Designing a minibinder for a Porphyromonas RNA polymerase sigma-24 subunit

The target is an RNA polymerase sigma-24 subunit of the ECF subfamily, from Porphyromonas.

Target sequence: MDGATFIQTYVPLRPTILQVCMALLSNEMEAEDVTQDVLIKLWEQRDHLEEVASPKAYAIRIARNKCIDTLRAPAQRLRNAEEPTELEMPLVTTTPQEQLIAKEQLARIDDWVATLPEQQQEVWRLRQEMMLTNDETAQRMGLKEVTVRSMISRLRKEARALFADMKP

Starting binder: GERRLGEFAERLKRIIRRRLKRRSPELEEEVERILRTSDSVESVVEELVKLADKPSSRAGVLIAEIAHAILQAANRGESDEEVVRRI

The two are predicted to dock like this:
Amino acid sequence: MDGATFIQTYVPLRPTILQVCMALLSNEMEAEDVTQDVLIKLWEQRDHLEEVASPKAYAIRIARNKCIDTLRAPAQRLRNAEEPTELEMPLVTTTPQEQLIAKEQLARIDDWVATLPEQQQEVWRLRQEMMLTNDETAQRMGLKEVTVRSMISRLRKEARALFADMKP
Amino acid sequence: GERRLGEFAERLKRIIRRRLKRRSPELEEEVERILRTSDSVESVVEELVKLADKPSSRAGVLIAEIAHAILQAANRGESDEEVVRRI
């Protein structure tokens, strides 16, 4: 993805990303820092963003994951609060309509991923949701890097074809 | 139709200089060159996009944010004060 396309696609998501981070973090300065880190991460990986089915849903997922990591890093007294619960971290946007659209987009992608073979689900999670490299993913899964690269390339093409209607 | 840079020139220079000096002072000279040599909003944005591909990821994102704000303000006919608030 070239710089002009990134400017028109992902830079406008900054307010949405910040709102998600503000809802998950109680500190405005931390929320601003995480928001900037999300945009930096997206910028660094922009060559792989053309295959993303929903830029908004993707950015929100990265923001949520980074906020969760921020909450878990500093305090042992919060360890029990970080344990899995039935309550999910909230997906927060500027308006109720935006919240509904983002939730529906994430749900459609999650439903499709759940139909994949387990190995492909894990490749998708590590590469697409956690943004590990092909080499890091291959090491974690005990696969060859070329195998991971082939799998994610095919999955991204399939996702783009299935969810082409999510982008405005 | 290209949108004219003249009515934004001095305020754009001031805004961009302040933002880059705080976050990426090493790029200030390159941005000043672009502002001095470009005669339209579209030309400034195009040159900023090219510049954004060269520096560190942090500086590149900052430049992309500035280019978006300039383009948005030009498309909406915003005043210089409104542009400052967005940047």
């Amino acid at each position: 993805m070239d710089g002009a396309t990134f400017i028109q696609t992902y830079v406008p998501l900054r307010p949405t990303i910040l709102q998600v981070c503000m809802a998950l973090l109680s500190n405005e300065m931390e929320a601003e820092d995480v928001t900037q880190d999300v945009l930096i991460k997206l910028w660094e990986q922009r060559d792989h963003l053309e295959e993303v089915a929903s830029p908004k849903a993707y950015a929100i997922r990265i923001a949520r994951n980074k906020c969760i990591d921020t909450l878990r890093a500093p305090a042992q007294r919060l360890r029990n609060a970080e344990e899995p619960t039935e309550l999910e971290m909230p997906l927060v946007t500027t308006t109720p309509q935006e919240q509904l659209i983002a939730k529906e987009q994430l749900a459609r992608i999650d439903d499709w991923v759940a139909t994949l073979p387990e190995q492909q689900q894990e490749v998708w999670r590590l590469r697409q949701e956690m943004m590990l490299t092909n080499d890091e993913t291959a090491q974690r899964m005990g696969l060859k890097e070329v195998t991971v690269r082939s799998m994610i390339s095919r999955l991204r093409k399939e996702a783009r074809a299935l969810f082409a209607d999510m982008k405005p | 139709g290209e949108r004219r840079l003249g009515e934004f020139a001095e305020r754009l220079k001031r805004i961009i200089r302040r933002r880059l000096k705080r976050r990426s002072p090493e790029l200030e000279e390159e941005v000043e060159r672009i502002l001095r040599t470009s005669d339209s909003v579209e030309s400034v944005v195009e040159e900023l996009v090219k510049l954004a591909d060269k520096p560190s990821s942090r500086a590149g994102v900052l430049i992309a944010e500035i280019a978006h704000a300039i383009l948005q303000a030009a498309n909406r006919g915003e005043s210089d004060e409104e542009v400052v608030r967005r940047i």

Every structure and effect described here comes from computational prediction, and none from measurement.

Mutant 1. After the swap V44A, the binder is predicted to hold the target more tightly than the starting design does. Position 44, in the binder's third helix, makes no steady target contact as either valine or alanine. The new contacts appear elsewhere: binder Arg19 gains a hydrogen bond to target Gln36, while also coming close to the like charge of target Arg14. Any benefit is probably indirect, perhaps through a small change in how the binder's helices settle. V44A is carried forward.

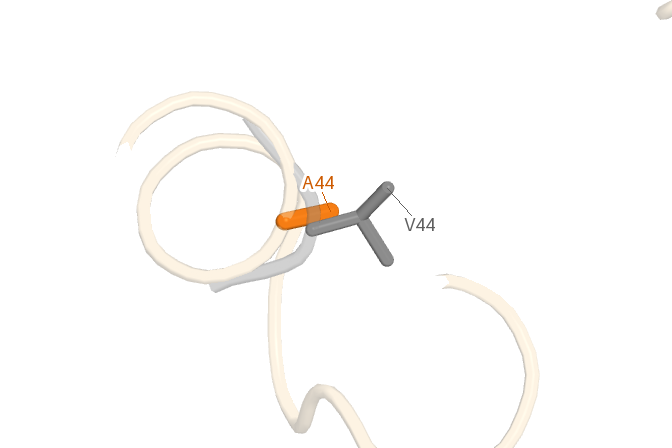
The V44A site, with no target residue near enough to draw; in the close-ups, old side chains are gray, new ones orange and target residues blue. The close-ups each come from a single predicted structure, whose polar contacts are dashed; some don't hold up in repeat predictions, and the text doesn't count them.

Mutant 2. This mutant carries L5E and H68N, and is predicted to fall far short of the best design so far in binding the target. Leu5, in the binder's first helix, has no steady target contact, whereas His68, in the fourth, rests against target Ile7, Val11 and Pro12. With both swaps, the binder can no longer be placed reliably on the target. A short, polar asparagine may cover that nonpolar patch poorly, or a charge at position 5 may unsettle the fold. We cannot separate the two effects, and neither swap is kept.

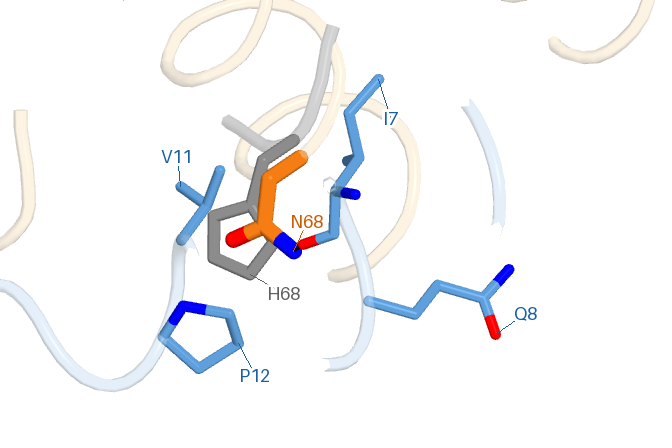
H68N, with target Ile7, Gln8, Val11 and Pro12.

Mutant 3. With A67G, the binder is expected to grip the target far worse. Ala67, in the fourth helix, only grazes target Ile7, yet the glycine version has no dependable docked position. So small a contact hardly explains the loss. Glycine makes a backbone more flexible, and it may weaken the helix that supplies most of the binding face. Ala67 stays.

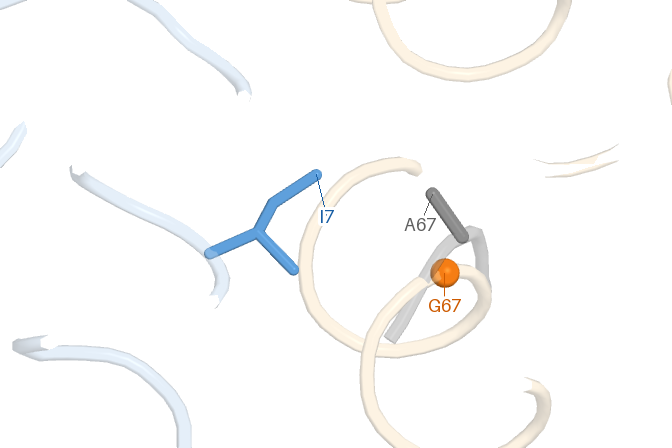
A67G, with target Ile7.

Mutant 4. Predicted affinity after V49Q and G60L is sharply reduced. Val49, in the binder's third helix, sits against target Gly3, and Gly60, in the fourth, just brushes target Trp43. The mutant yields no trustworthy complex. Glutamine brings a longer, polar side chain to a close fit, and leucine adds bulk where there was no side chain at all. Either could hold the surfaces apart, and both are dropped.

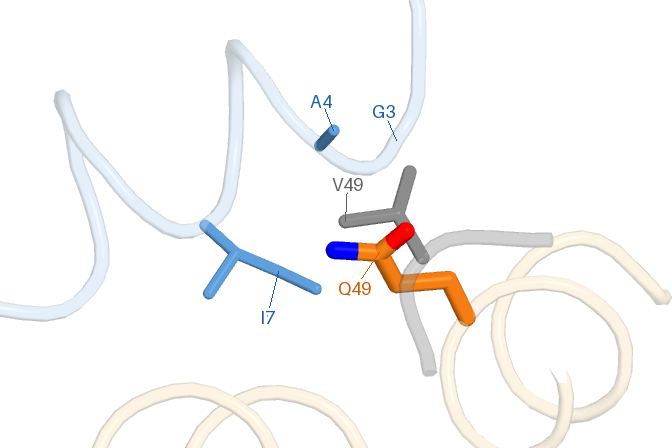
V49Q, with target Gly3, Ala4 and Ile7.

Mutant 5. If the binder takes on H68R and S79T, its complex with the target is predicted to form much less readily. His68 lies on target Ile7, Val11 and Pro12, while Ser79 sits in a binder loop with no lasting target contact. The way this mutant docks is uncertain. Position 68 is the natural suspect because it is at the interface, but this pair alone cannot settle the matter. Neither swap is kept.

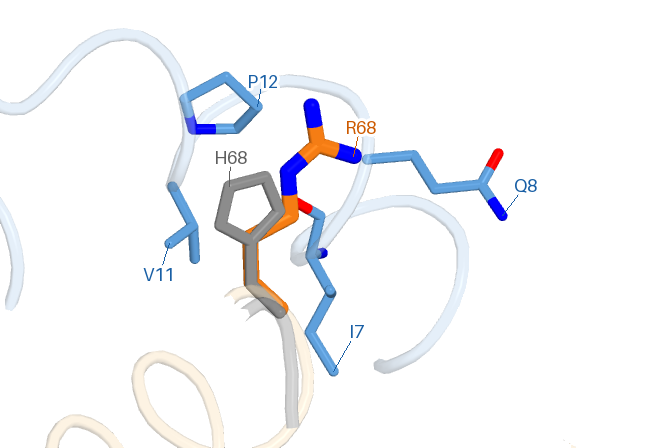
H68R, with the mutant laid onto the earlier design's pose, beside target Ile7, Gln8, Val11 and Pro12.

Mutant 6. After H68R alone, the binder is predicted to hold the target far more loosely than the best design so far does. The histidine's packing against target Ile7, Val11 and Pro12 again gives way to an uncertain placement, so S79T is not needed for the loss in mutant 5. In this particular design, the rest of the interface may be too weak to absorb the exchange of a compact ring for a long, flexible, charged chain. The swap is set aside.

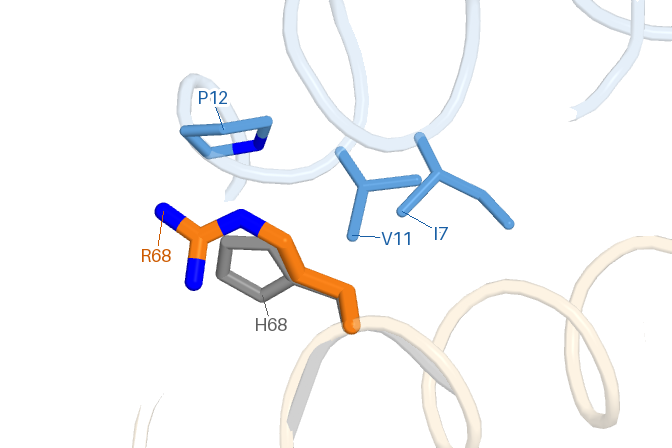
H68R, laid onto the earlier design's pose, with target Ile7, Val11 and Pro12.

Mutant 7. The binder carrying E65Y is predicted to underperform the best design so far by a wide margin. Glu65, in the fourth helix, forms a salt bridge with target Arg14. Tyrosine removes the negative charge and puts a bulky ring in its place, and no convincing binding arrangement remains. The design as it stands may depend on that bridge, or the ring may fit badly. The swap is not kept.

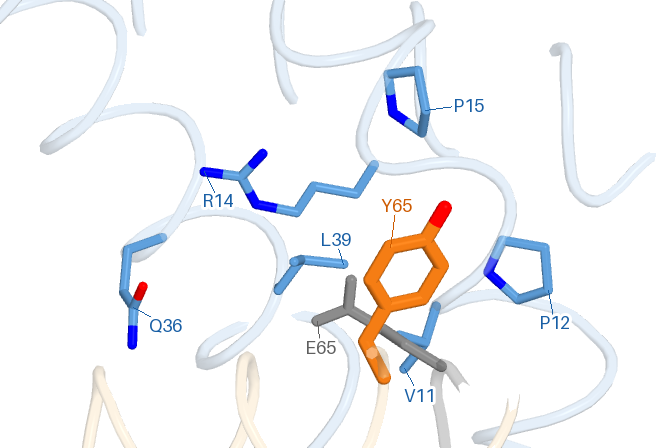
E65Y, with target Val11, Pro12, Arg14, Pro15, Gln36 and Leu39.

Mutant 8. With E65K, the predicted grip on the target is much worse. Lysine reverses the charge that pairs with target Arg14, and again the binder finds no reliable position. The likely cost is the lost salt bridge, compounded by repulsion between two positive groups. The best design so far is still the V44A mutant.

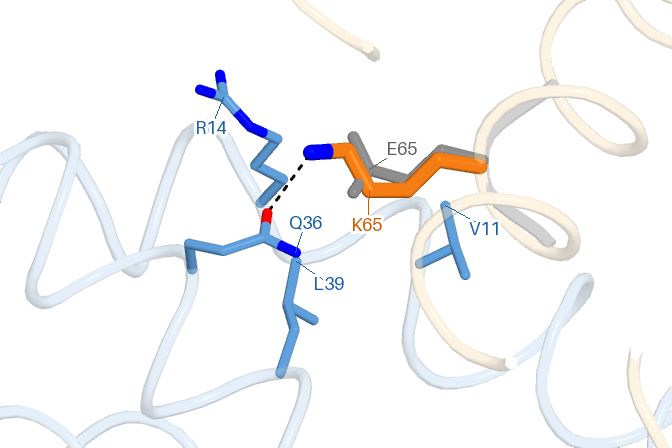
E65K, with target Val11, Arg14, Gln36 and Leu39.

Mutant 9. Computed affinity after S57T drops steeply. Ser57, in the binder's fourth helix, lies against target Glu44 and hydrogen-bonds to it. Threonine keeps the hydroxyl, yet the modelled complex becomes unreliable. Its extra methyl group branches next to the backbone, which may crowd the site or turn the hydroxyl away. Even a conservative swap can be costly, and Ser57 stays.

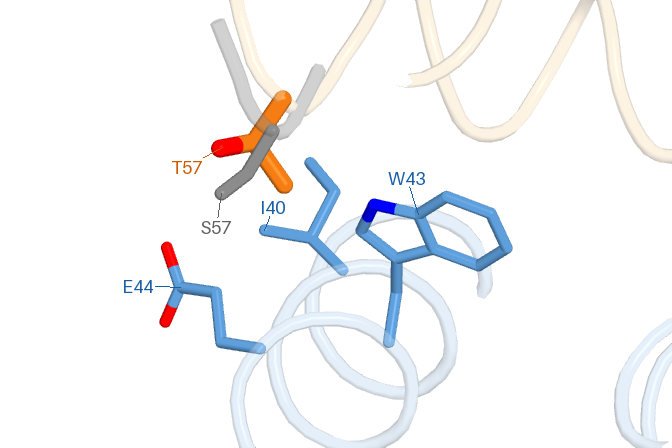
S57T, with target Ile40, Trp43 and Glu44.

Mutant 10. If the binder undergoes A52L and A64I, the complex is expected to form far less readily. Ala52, in the third helix, touches target Trp43, and Ala64, in the fourth, touches target Ile7. Both swaps enlarge a nonpolar side chain facing a nonpolar partner, but no credible docking results. Leucine may be too large at 52, or isoleucine, which branches beside the backbone, may be the wrong shape at 64. Neither is tested alone, and neither is kept.

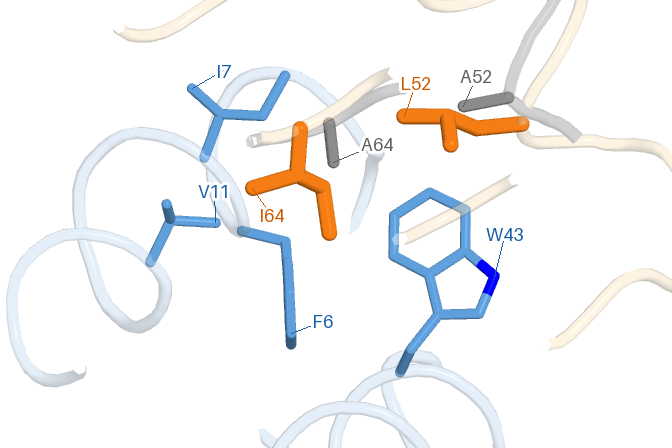
A64I and A52L, laid onto the earlier design's pose, with target Phe6, Ile7, Val11 and Trp43.

Mutant 11. After A64L and E65Q, the binder is predicted to hold the target far more tightly than the best design so far does. Where Ala64 touches only target Ile7, Leu64 reaches target Gly3, Phe6, Ile7 and Trp43. Gln65 gives up the salt bridge with target Arg14 and hydrogen-bonds to target Gln36 instead. Binder Ala52 also loses its packing against target Trp43, and binder Ser57 its hydrogen bond to target Glu44. Leucine plausibly fills a hydrophobic hollow while glutamine supplies a polar contact beside it, although the credit belongs to the pair. The Arg14 bridge is evidently dispensable in this combination, and both swaps are carried forward.

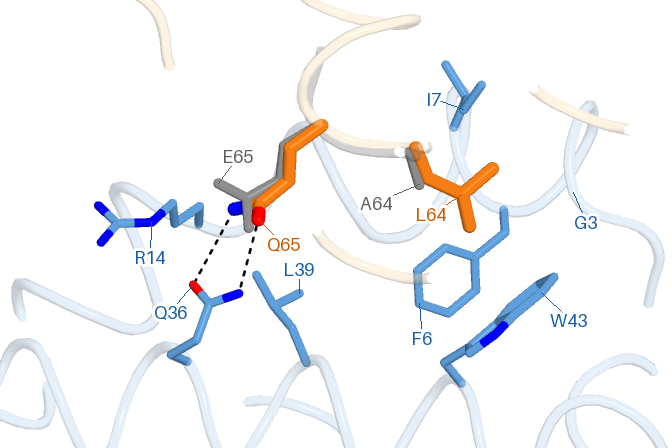
A64L and E65Q, with target Gly3, Phe6, Ile7, Arg14, Gln36, Leu39 and Trp43.

Mutant 12. This mutant carries D53P and R58K, and its predicted binding falls well below that of the best design so far. Asp53, in the third helix, packs against target Trp43 and forms a salt bridge with Arg46 in a target loop, whereas proline barely reaches Trp43. Arg58, in the fourth helix, pairs with target Asp37 and lies against target Ile40, whereas lysine only skims target Asp33 and Gln36. The binder shifts, and its Leu64 loses touch with target Gly3. Losing both salt bridges could explain the result, as could proline distorting the helix. Both swaps are dropped.

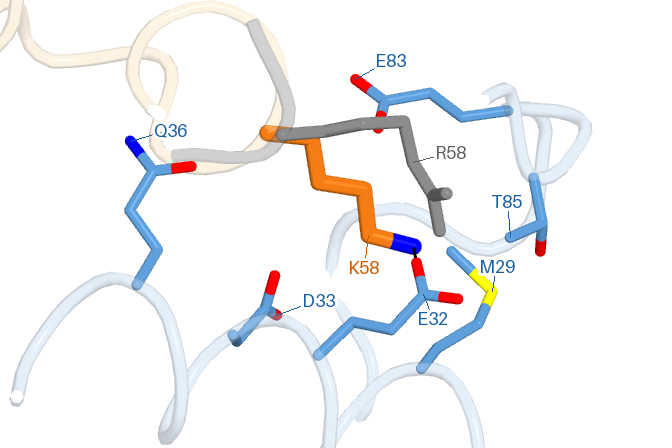
R58K, with the old binder laid onto the new pose, beside target Met29, Glu32, Asp33, Gln36, Glu83 and Thr85.

Mutant 13. With R19H, the binder is predicted to grip the target worse. Arg19, in the binder's first helix, sits near the like charge of target Arg14, and histidine makes no steady target contact. Relieving that repulsion might be expected to help, so the contacts do not explain the outcome. Arg19 stays.

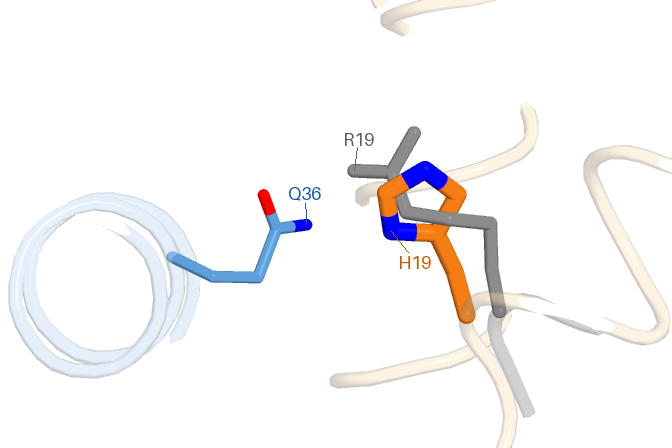
R19H, with target Gln36.

Mutant 14. Modelled affinity after G60A is reduced. Gly60, in the fourth helix, makes only glancing contact with target Trp43, and alanine presses more fully against it. However, the binder shifts, and its Asp53 loses the salt bridge to target Arg46. The added methyl seems to act as a wedge, gaining one contact at the cost of another. This would also fit the loss with G60L in mutant 4, though that swap has a partner. Gly60 stays.

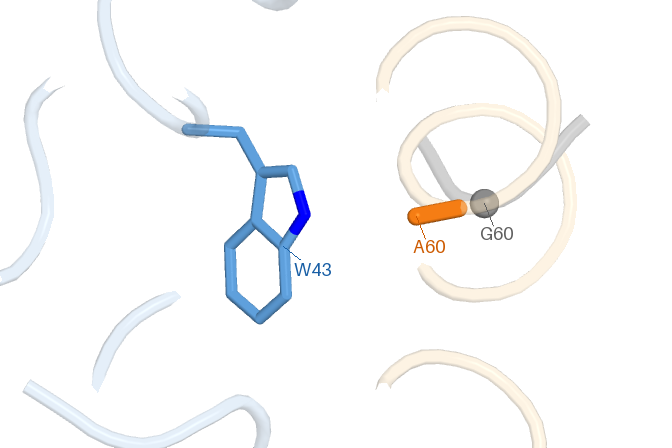
G60A, with the old binder laid onto the new pose, beside target Trp43.

Mutant 15. If the binder takes on V49A and H68R, the complex is predicted to form more readily. Val49 touches target Gly3, while the smaller alanine touches both Gly3 and Ala4. His68 at this stage covers target Ile7 and Val11, and arginine extends that coverage to Pro12, presumably using the nonpolar stretch of its side chain. Compare mutant 6, where H68R alone is very damaging. Here it is accompanied by Ala49, Leu64 and Gln65, which may seat the binder in a way that accommodates it. We cannot say which new swap supplies the gain, and both are carried forward.

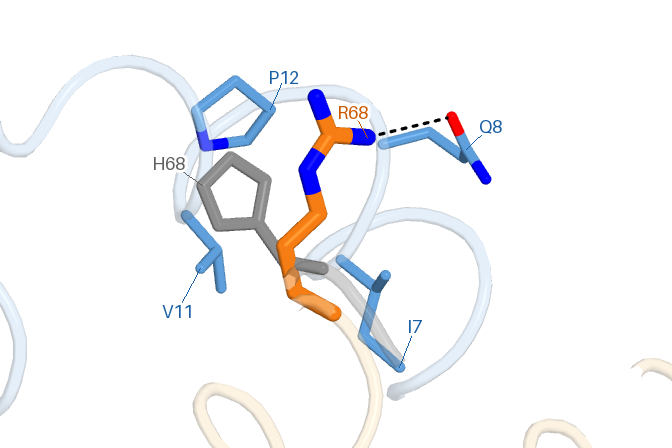
H68R, with target Ile7, Gln8, Val11 and Pro12.

Mutant 16. After K50R and N75Q, the binder is predicted to hold the target about as tightly as the best design so far does. Positions 50 and 75, in the binder's third and fourth helices, have no steady target contact before or after. Each swap also preserves the residue's general chemistry, so little change is unsurprising. Neither is kept.

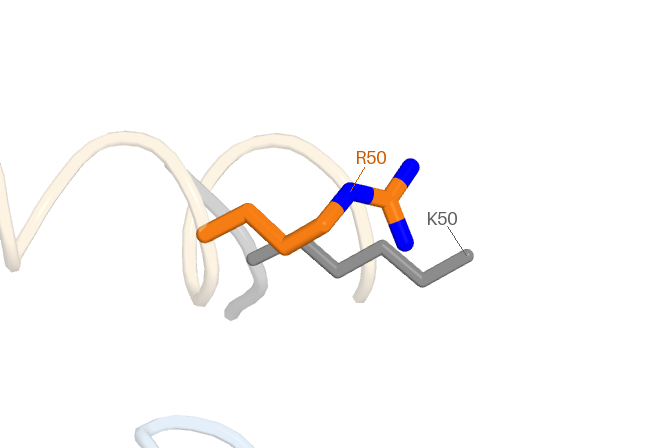
K50R, with no target residue near enough to draw.

Mutant 17. The binder carrying E2P is predicted to bind less well than the best design so far. Position 2, at the start of the binder's first helix, makes no lasting target contact as glutamate or proline, so the contacts offer no explanation. Removing a negative charge or constraining the backbone may act indirectly. The swap is dropped.

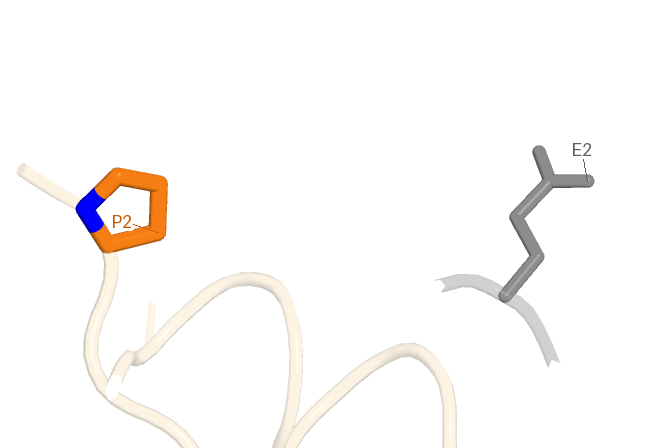
E2P, with the old binder laid onto the new pose and no target residue near enough to draw.

The best design overall is mutant 15, which carries V44A, V49A, A64L, E65Q and H68R. It is predicted to bind far better than the starting design, and its interface is modelled with confidence.

Final binder: GERRLGEFAERLKRIIRRRLKRRSPELEEEVERILRTSDSVESAVEELAKLADKPSSRAGVLILQIARAILQAANRGESDEEVVRRI

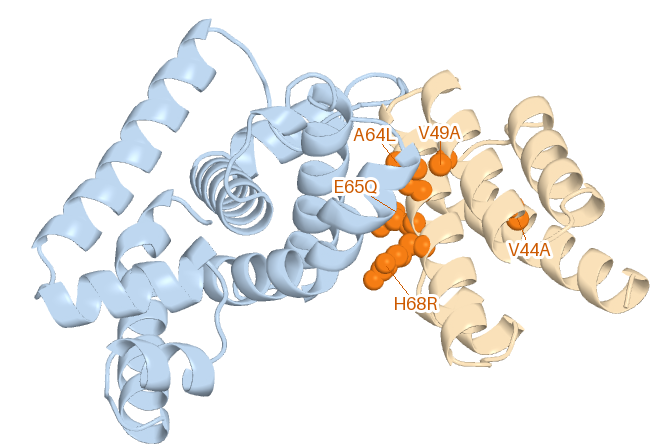
The whole final complex, with the target in pale blue, the binder in pale orange and the side chains that differ from the start as orange spheres.

For this target, the predictions favor a binder whose fourth helix lays nonpolar side chains across a hydrophobic, helical surface. Binder Leu64 meets target Gly3, Phe6, Ile7 and Trp43, and binder Val61, which is never varied, covers target Leu39, Ile40 and Trp43. Arginine at binder position 68 spans target Ile7, Val11 and Pro12, but is favored only in the company of Ala49, Leu64 and Gln65. Small residues suit the close approaches: binder Ala49 against target Gly3 and Ala4, binder Gly60 by target Trp43, and binder Ser57 against target Glu44.

Around this core, the predictions favor an acidic residue at binder position 53 for target Arg46, and arginine at 58 alongside target Ile40. At 65, they favor glutamine bonding to target Gln36 when leucine occupies 64. Away from the main contacts, they prefer Ala44, Arg19 and Glu2 in the binder, for reasons that are less clear. They argue against added bulk at 60, threonine at 57, glycine at 67, lysine or tyrosine at 65, and the pairing of Pro53 with Lys58. Several of these swaps are tested only before Leu64 and Gln65 are in place, and position 68 shows how much a predicted effect can depend on the rest of the binder.